The target is a PLAT domain-containing protein from Tenacibaculum.

Target sequence: MKEYLIWILLFTTATSSAQEKVFLNSGKTFKIEKKYYVNEIILNSDSTFIQRYYEFREKNGIESYKNSVPEIESNGTYSKSGKYYLFDQKSPNDFVNDYFKLTENKLIYLYCREGKWRKGARFKLKSE

Starting nanobody, numbered sequentially along the chain: QVQLQESGGGLVQAGGSLRLSCAASRSFSWLSIMNWYRQPPGMQRELVATIIGSVNTDYADSVKGRFTISRDRARNTVYLQMNSLKPEDTGVYYCNARIGLGDGDYSEDYWGQGTQVTVSS

Folding the sequences together gives this model.
Amino acid sequence: MKEYLIWILLFTTATSSAQEKVFLNSGKTFKIEKKYYVNEIILNSDSTFIQRYYEFREKNGIESYKNSVPEIESNGTYSKSGKYYLFDQKSPNDFVNDYFKLTENKLIYLYCREGKWRKGARFKLKSE
Amino acid sequence: QVQLQESGGGLVQAGGSLRLSCAASRSFSWLSIMNWYRQPPGMQRELVATIIGSVNTDYADSVKGRFTISRDRARNTVYLQMNSLKPEDTGVYYCNARIGLGDGDYSEDYWGQGTQVTVSS
């Protein structure tokens, strides 16, 4: 009975994550050794997220980034906070909660400067 | 508003060690880039070390193996452990934070006031 219920819960959890939106930001690194990066944010319909950061020696790595192991990975939940959204990062367990804005095809980081919200990095929705 | 405050500079003999600290006035996102720069006497400022997140690091060839950048995100602090110091390491060391998550570009830099490191022979 317990094992059957565990299987059901695991199965339903996996299916609820099937509706995901993938947002990408890529370019050249700011590091001393010039490299290329992909920053991937996955928003799931169950209000969980995954963020992965990839680096490559060659620019062509950007197009095939999914064949690589990410340098850094984080996950957690996200929620609506007024007209904006908030990341609640669970792993690694840092104390930083980032705000963001969603449009039809973009995820836009927000930060506060001189008492005003400013737009930061822009992530583009990946075409299916 | 972000304020960066360096500390830990001073006078040290060649072969010695120093640990620089950079305290930030608020937290940044986990992918924010933190840097240490240095400006040797009469020279242009140069990038010395970079950390992204807590573990992704990079170093200038002149300091690789001797310097270590690290980050304590809970304390909003970045460190530069400098070992086997040489007179050539003399200069003003600056902490830098890049809070830019633009389309491949970082929109803003924040700089500390600098801390003097002097390595005597």

All structures and effects described here are computed by a structural model, and none has been verified by experiment.

The F28W+W30N+R98V replacements are predicted to compromise affinity for the target. In the starting binder, CDR1 Trp30 lies against target Gln51, Ile72, Ser74 and Gln89, hydrogen bonding to both glutamines. Binder Phe28 only grazes target Val96, and CDR3 Arg98 rests on the target's Phe30. The variant cannot be placed reliably, so its contacts are unknown, but losing the broad indole surface is a plausible cost.

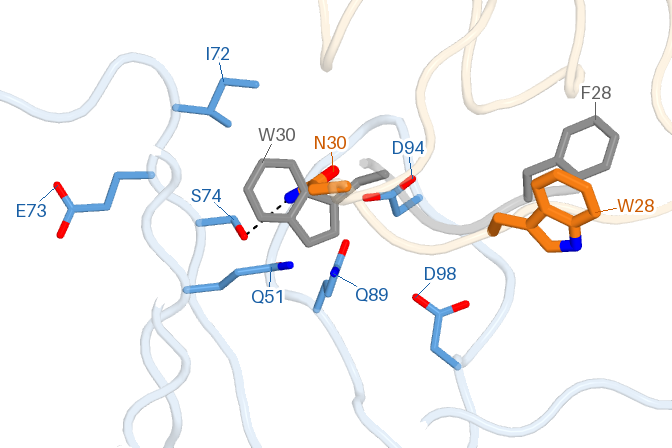
W30N and F28W near target Gln51, Ile72 and Gln89, with old side chains gray, new ones orange and target residues blue. Each close-up shows one of several predicted models, with close polar atoms joined by dashes; the description keeps to bonds found in a majority of the models.

With T50I+G102L+S107N, the modelled interaction is essentially undisturbed. CDR2 Ile50 leans on target Lys31, which threonine only brushed. In CDR3, Leu102 gives up glycine's faint contacts, and position 107 has no lasting partner either way. Binder Ile33 and Ile99 pick up target Phe30 and Tyr111, respectively, without net benefit, so the starting design remains the incumbent.

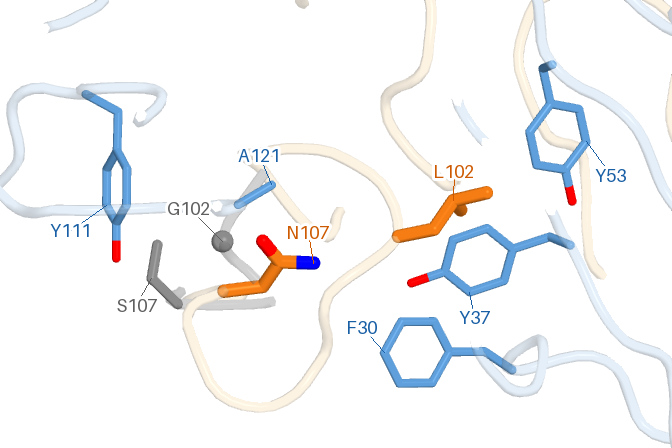
G102L and S107N with target Tyr37, Tyr53 and Ala121, the old binder laid onto the new pose.

Following L31Y+N56L, the binder is expected to hold the target less tightly. Its Leu31 sits against Asn39 and Gln51 on the target's strands, while CDR2 Asn56 hydrogen bonds to target Lys31. No dependable pose emerges. Tyrosine may be too bulky for the first site, and leucine's side chain cannot make the hydrogen bond at the second.

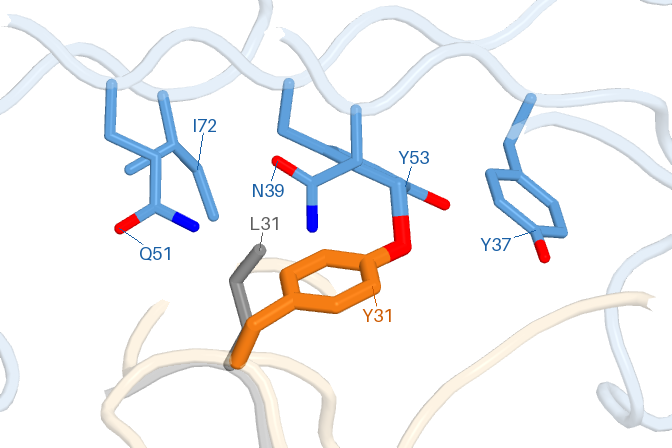
L31Y beside target Asn39, Gln51 and Tyr53.

F28M+L31E+I52D is expected to lower affinity sharply. Besides changing the lightly engaged Phe28, it puts carboxylates on binder Leu31 and on CDR2 Ile52, which covers target Tyr53 and Ile72. The model finds no convincing arrangement, and I suspect the cost of burying charge where aliphatic side chains used to lie.

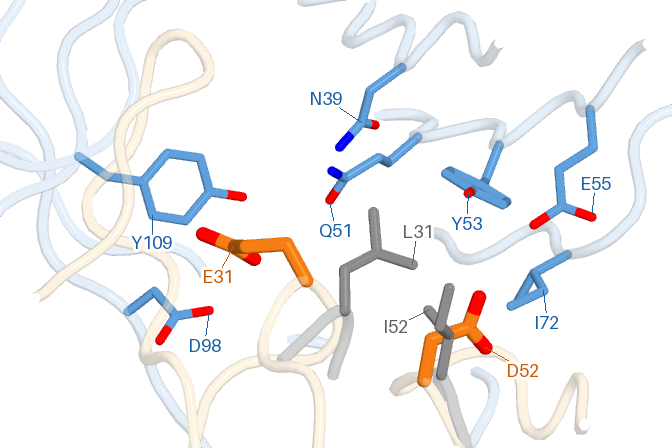
L31E and I52D near target Gln51, Tyr53 and Ile72, the variant laid onto the earlier pose.

The computed outcome of L31N+D58S is a loss of engagement. Asparagine is close to leucine in size but polar. CDR2 Asp58 touches target Lys31 and hydrogen bonds to the backbone of target Ile32 and Glu33, which serine may be too short to reach. With the variant's placement uncertain, either replacement could be responsible.

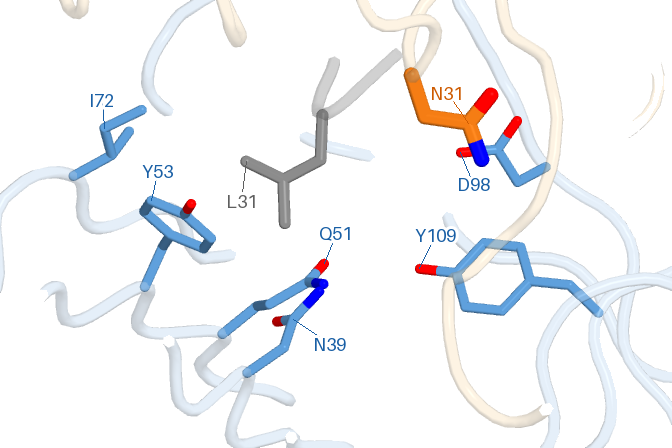
L31N near target Asn39 and Gln51, the variant laid onto the earlier pose.

S27G+D58N+R98N severely compromises predicted affinity. CDR1 Ser27 loses the side chain that meets target Val96, binder Asp58 loses its charge beside target Lys31, and binder Arg98 loses the long arm that lies on target Phe30. Each could weaken the fit, though there is no trustworthy pose to show which does.

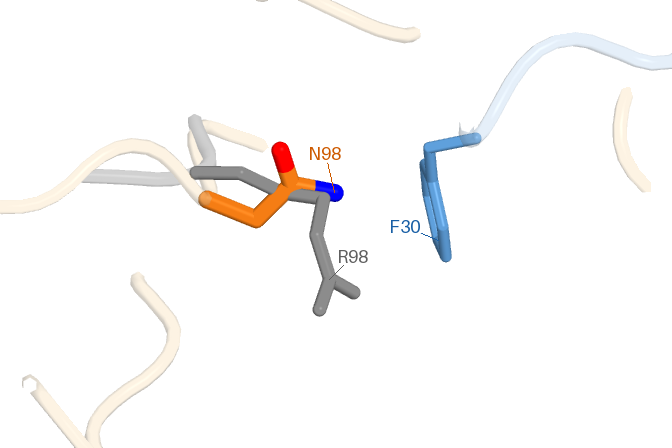
R98N beside target Phe30, the variant laid onto the earlier pose.

Due to W30F+R98K, the modelled interaction is reinforced, and this variant becomes the incumbent. Binder Phe30 gives up tryptophan's hydrogen bonds but stays against target Ser74 and Gln89, reaches Asp94, and bonds through its own backbone to Asp98. Binder Lys98 keeps arginine's contact with target Phe30. The smaller ring may let CDR1 seat better, although the two replacements are not tested separately.

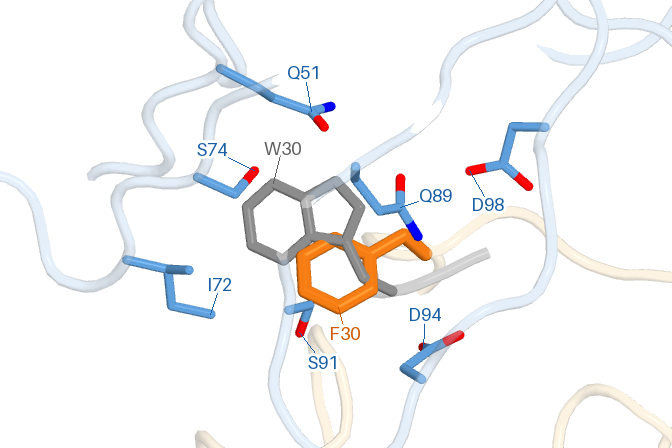
W30F among target Ser74, Gln89, Asp94 and Asp98.

Following R26Q+F30Y+L31Q, the binder is predicted to bind far less tightly. All three positions are in CDR1: in the incumbent, Arg26 lies on target Tyr111, and Leu31 now touches target Ile72 as well as Asn39 and Gln51. The variant has no well-defined pose. Adding a hydroxyl at 30 and an amide at 31 may make this hydrophobic pair harder to bury.

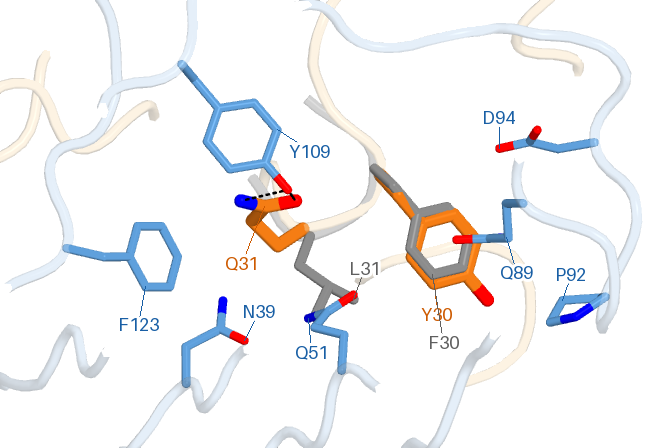
F30Y and L31Q near target Asn39, Gln51, Gln89 and Asp94.

L31Y+N56D+K98Y is expected to reduce affinity greatly. Large rings replace binder Leu31 and the flexible Lys98, while a carboxylate replaces Asn56, which bonds to target Lys31 and touches Ile72. Aspartate might seem a good partner for that lysine, but target Glu55 and Glu71 are also close. Both crowding and repulsion are possible, and the unresolved pose cannot distinguish them.

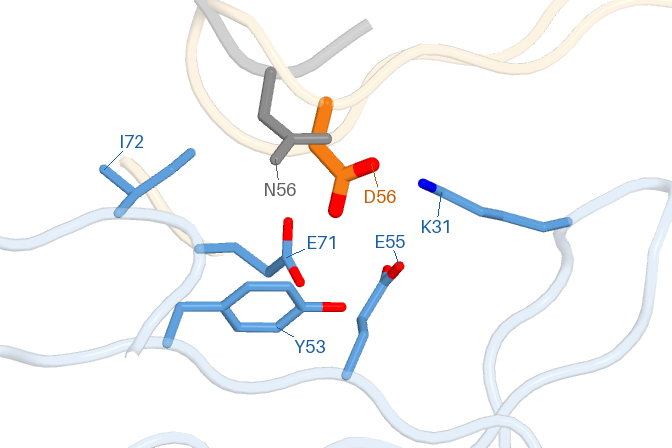
N56D among target Lys31, Glu55 and Glu71.

For F30Y+L31A+G102A, the predicted result is a large loss. Alanine removes most of the surface that binder Leu31 offers target Asn39, Gln51 and Ile72, and binder Gly102 merely skims target Asn25 and Arg122. No reliable complex is found. Since position 102 accepted leucine earlier, the CDR1 replacements are the likelier cause.

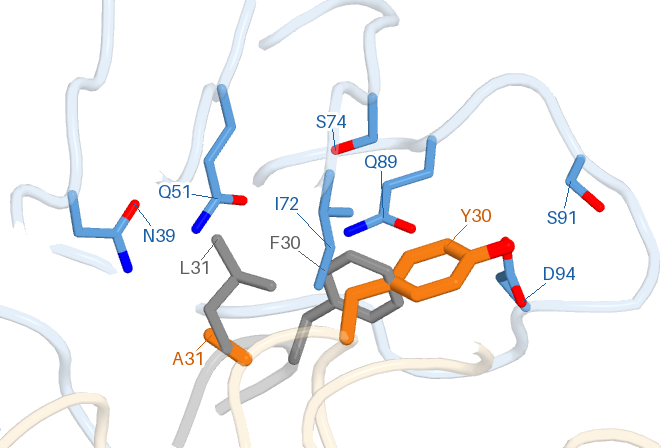
F30Y and L31A near target Asn39, Gln51, Ile72 and Gln89.

N35E+G53Y+D58R badly compromises computed affinity. Binder Asn35 and Gly53 sit at the fringes of target Phe30 and Ile72, respectively, where a new charge or a large ring may not fit. Arginine at binder position 58 reverses the charge next to target Lys31. These remain inferences from the incumbent, since the variant cannot be positioned with confidence.

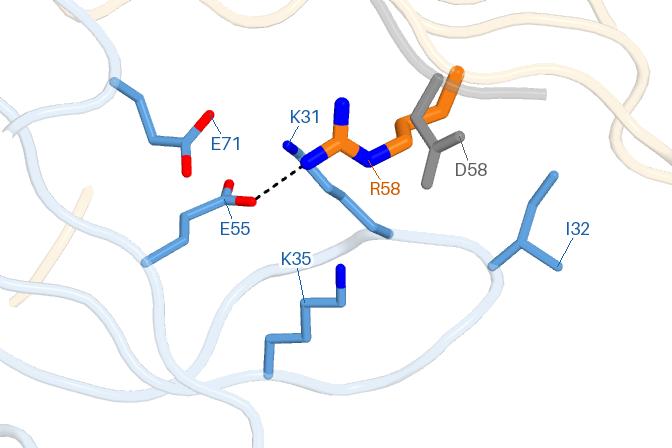
D58R near target Lys31, Ile32 and Lys35.

With N56E+D103Y, the predicted interaction is strongly undermined, and the pose becomes uncertain. CDR3 Asp103 forms a salt bridge with target Lys124 in the incumbent, which tyrosine cannot preserve. Glutamate at binder position 56, like aspartate before it, would bring negative charge close to target Glu55 and Glu71.

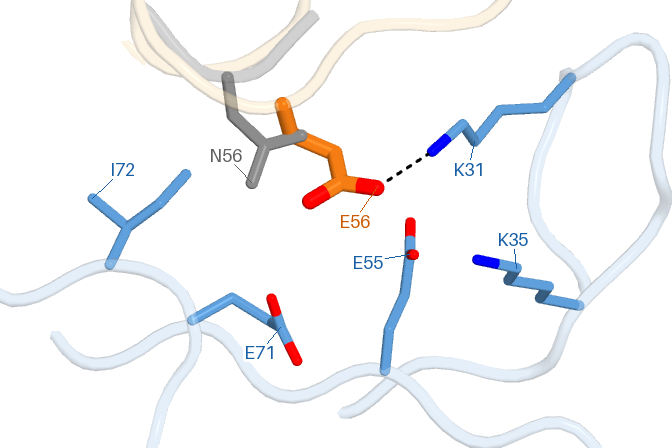
N56E near target Lys31, Glu55 and Glu71.

Following R26L+L31S+N56H, the binder should grip less tightly, according to the model. Its His56 hydrogen bonds to target Lys31 and Glu55 and touches Tyr53, Glu71 and Ile72, and its Ser27 gains bonds to target Cys112. However, binder Leu26 moves from target Tyr111 to Arg113, and binder Ser31 abandons leucine's site for target Tyr109. Binder Phe30 trades target Asp94 for Gln51, and Ile52 loses target Ile72. The new polar contacts apparently do not make up for the disturbed packing.

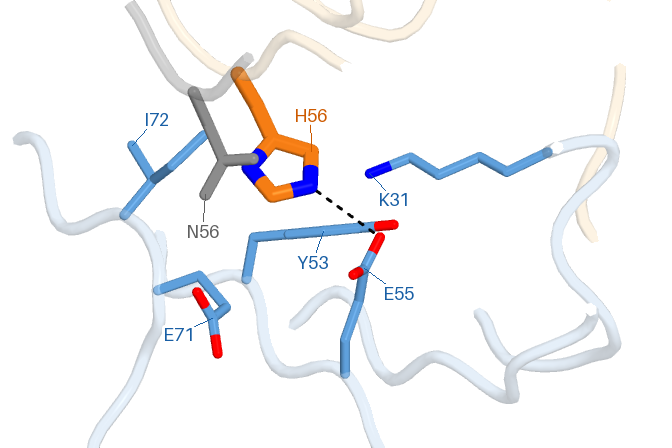
N56H among target Lys31, Tyr53, Glu55, Glu71 and Ile72.

S29P+N56S+I99E is expected to raise affinity, and it becomes the incumbent. CDR1 Pro29 keeps serine's contact with target Tyr109 and may stiffen the loop. Binder Ser56 stays on target Ile72 without the bond to Lys31, so that bond appears dispensable. In CDR3, where isoleucine only grazed target Ala121, Glu99 lies along Gly120 and Ala121 and bonds to the latter's backbone. Neighboring binder Gly100 adds a main-chain bond with target Arg122. Closer CDR3 pairing is an attractive explanation, but the credit belongs to the set.

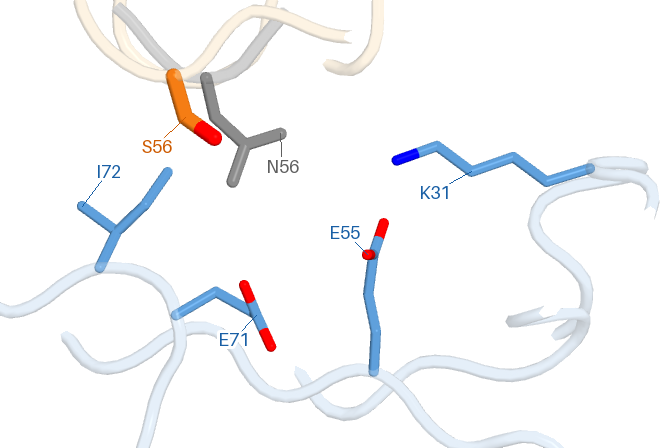
N56S near target Lys31, Glu71 and Ile72.

The computed effect of F30R+Y106G on engagement is a large loss. Binder Arg30 makes a salt bridge with target Asp98 and touches Asp94 and Val96, but phenylalanine's contact with Gln89 and its backbone bond disappear, and the nanobody adopts a different pose. CDR3 Gly106 brushes target Gly120 through Arg122, whereas tyrosine had no stable partner. The salt bridge seems a poor exchange for the ring, even beside two aspartates.

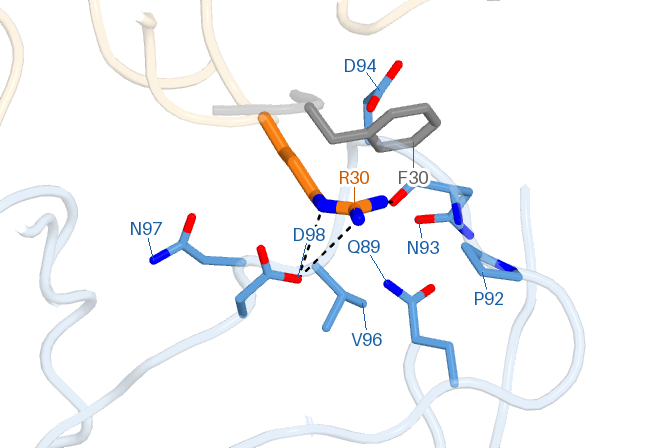
F30R near target Gln89, Asp94, Val96 and Asp98, the old binder laid onto the new pose.

F30I+L31T+G102T heavily compromises predicted affinity. Binder Ile30 retains the backbone bond to target Asp98 but none of the ring's packing. Binder Thr31 leaves leucine's site for target Tyr109, Ala121 and Phe123, while Thr102 settles on target Arg122. As the pose shifts, binder Ile33 and Leu47 gain contacts, but Ile52 loses target Ile72, framework Arg73 loses its bond to target Val96, and Glu99 loses target Gly120. Shorter, beta-branched side chains probably fail to hold CDR1 in place.

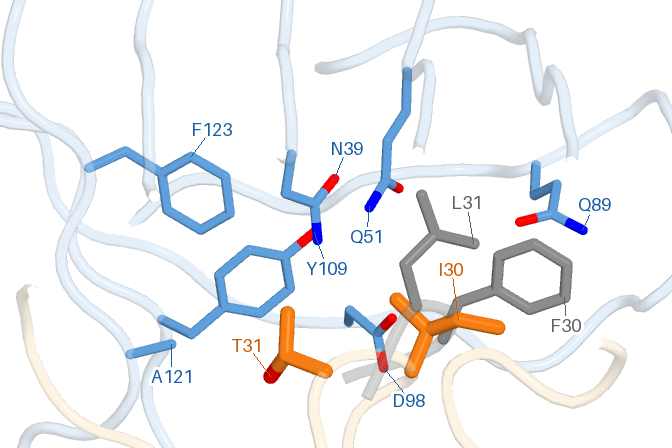
L31T and F30I with target Gln51, Gln89, Asp98, Tyr109 and Phe123.

Due to K98R+L101V+Y106G, the predicted interaction is strengthened, making this the incumbent. Binder Arg98 still rests on target Phe30, and Gly106 has no steady partner. Where Leu101 hardly reached target Asn25 and Arg122, Val101 lies against Tyr37 and Tyr53 and makes a main-chain bond with target Phe30. In the shifted pose, binder Phe30 regains target Ser74, Leu31 exchanges target Asn39 for Tyr53, and Ile33 meets target Phe30, while Gly100 loses its bond to target Arg122. Valine's new seat may drive the gain, perhaps helped by glycine's flexibility. Y106G appears here too, which points to F30R as the likelier liability when those two were paired.

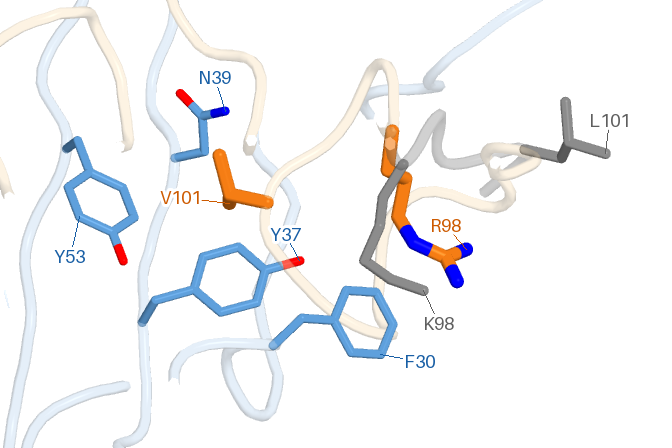
L101V and K98R with target Phe30, Tyr37 and Tyr53, the old binder laid onto the new pose.

Following I52P+V101G, the binder is expected to bind much more weakly, with no credible pose. Its Ile52 spans target Lys31, Tyr53 and Ile72, and proline would shrink that surface and constrain the CDR2 backbone. Glycine at 101 removes the side chain against target Tyr37 and Tyr53. Both replacements strip cover from Tyr53, which may explain the severity.

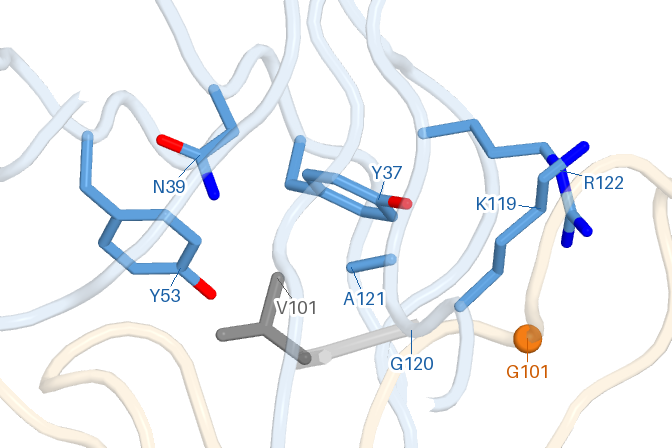
V101G near target Tyr37 and Tyr53, the variant laid onto the earlier pose.

The best design overall is the K98R+L101V+Y106G variant, which differs from the start by S29P+W30F+N56S+I99E+L101V+Y106G, position 98 having returned to arginine. It is predicted to bind far better than the starting nanobody, with moderate confidence in the interface.

Final sequence: QVQLQESGGGLVQAGGSLRLSCAASRSFPFLSIMNWYRQPPGMQRELVATIIGSVSTDYADSVKGRFTISRDRARNTVYLQMNSLKPEDTGVYYCNAREGVGDGDGSEDYWGQGTQVTVSS

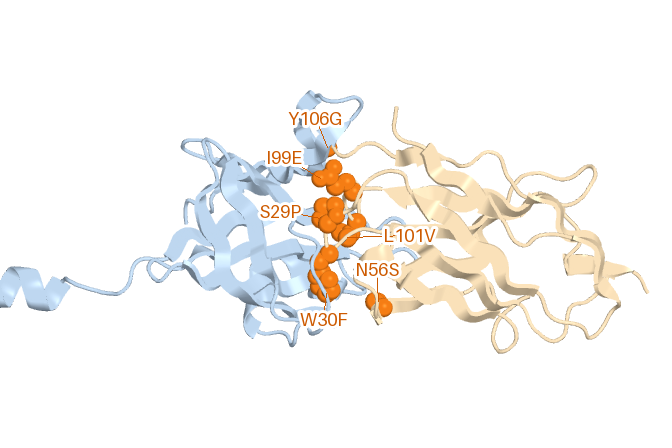
The whole final complex, with the target pale blue, the binder pale orange and side chains that differ from the start as orange spheres.

The predictions favor compact hydrophobic side chains over the target's strands. Binder Phe30 covers target Ile72, Ser74 and Gln89, with a backbone bond to Asp98. Binder Leu31, Ile52 and Val101 converge on target Tyr53 and between them also cover Tyr37, Gln51 and Ile72. Binder Ile33 and a long basic residue at 98 lie against target Phe30.

Around this core, the model favors Pro29 and Glu99 against target Tyr109, a small neutral Ser56 bonding to target Glu71, and retention of Asp58. Framework Arg73 pairs with target Asp94 and Asp98. CDR3 adds main-chain bonds from Val101, Asp103, Gly104 and Asp105 to target Phe30, Lys28, Tyr37 and Arg122, respectively, and needs no large side chain at 106.

The predictions argue against replacing binder Leu31, since every variant that does so fares worse. They also disfavor tyrosine, isoleucine, asparagine or arginine at binder position 30, acids at 56, and giving up Ile52, Asp58, Val101 or the basic residue at 98. Because the replacements always come in groups, these are tendencies, but extra polar contacts repeatedly fail to compensate in the model when the hydrophobic core is disturbed.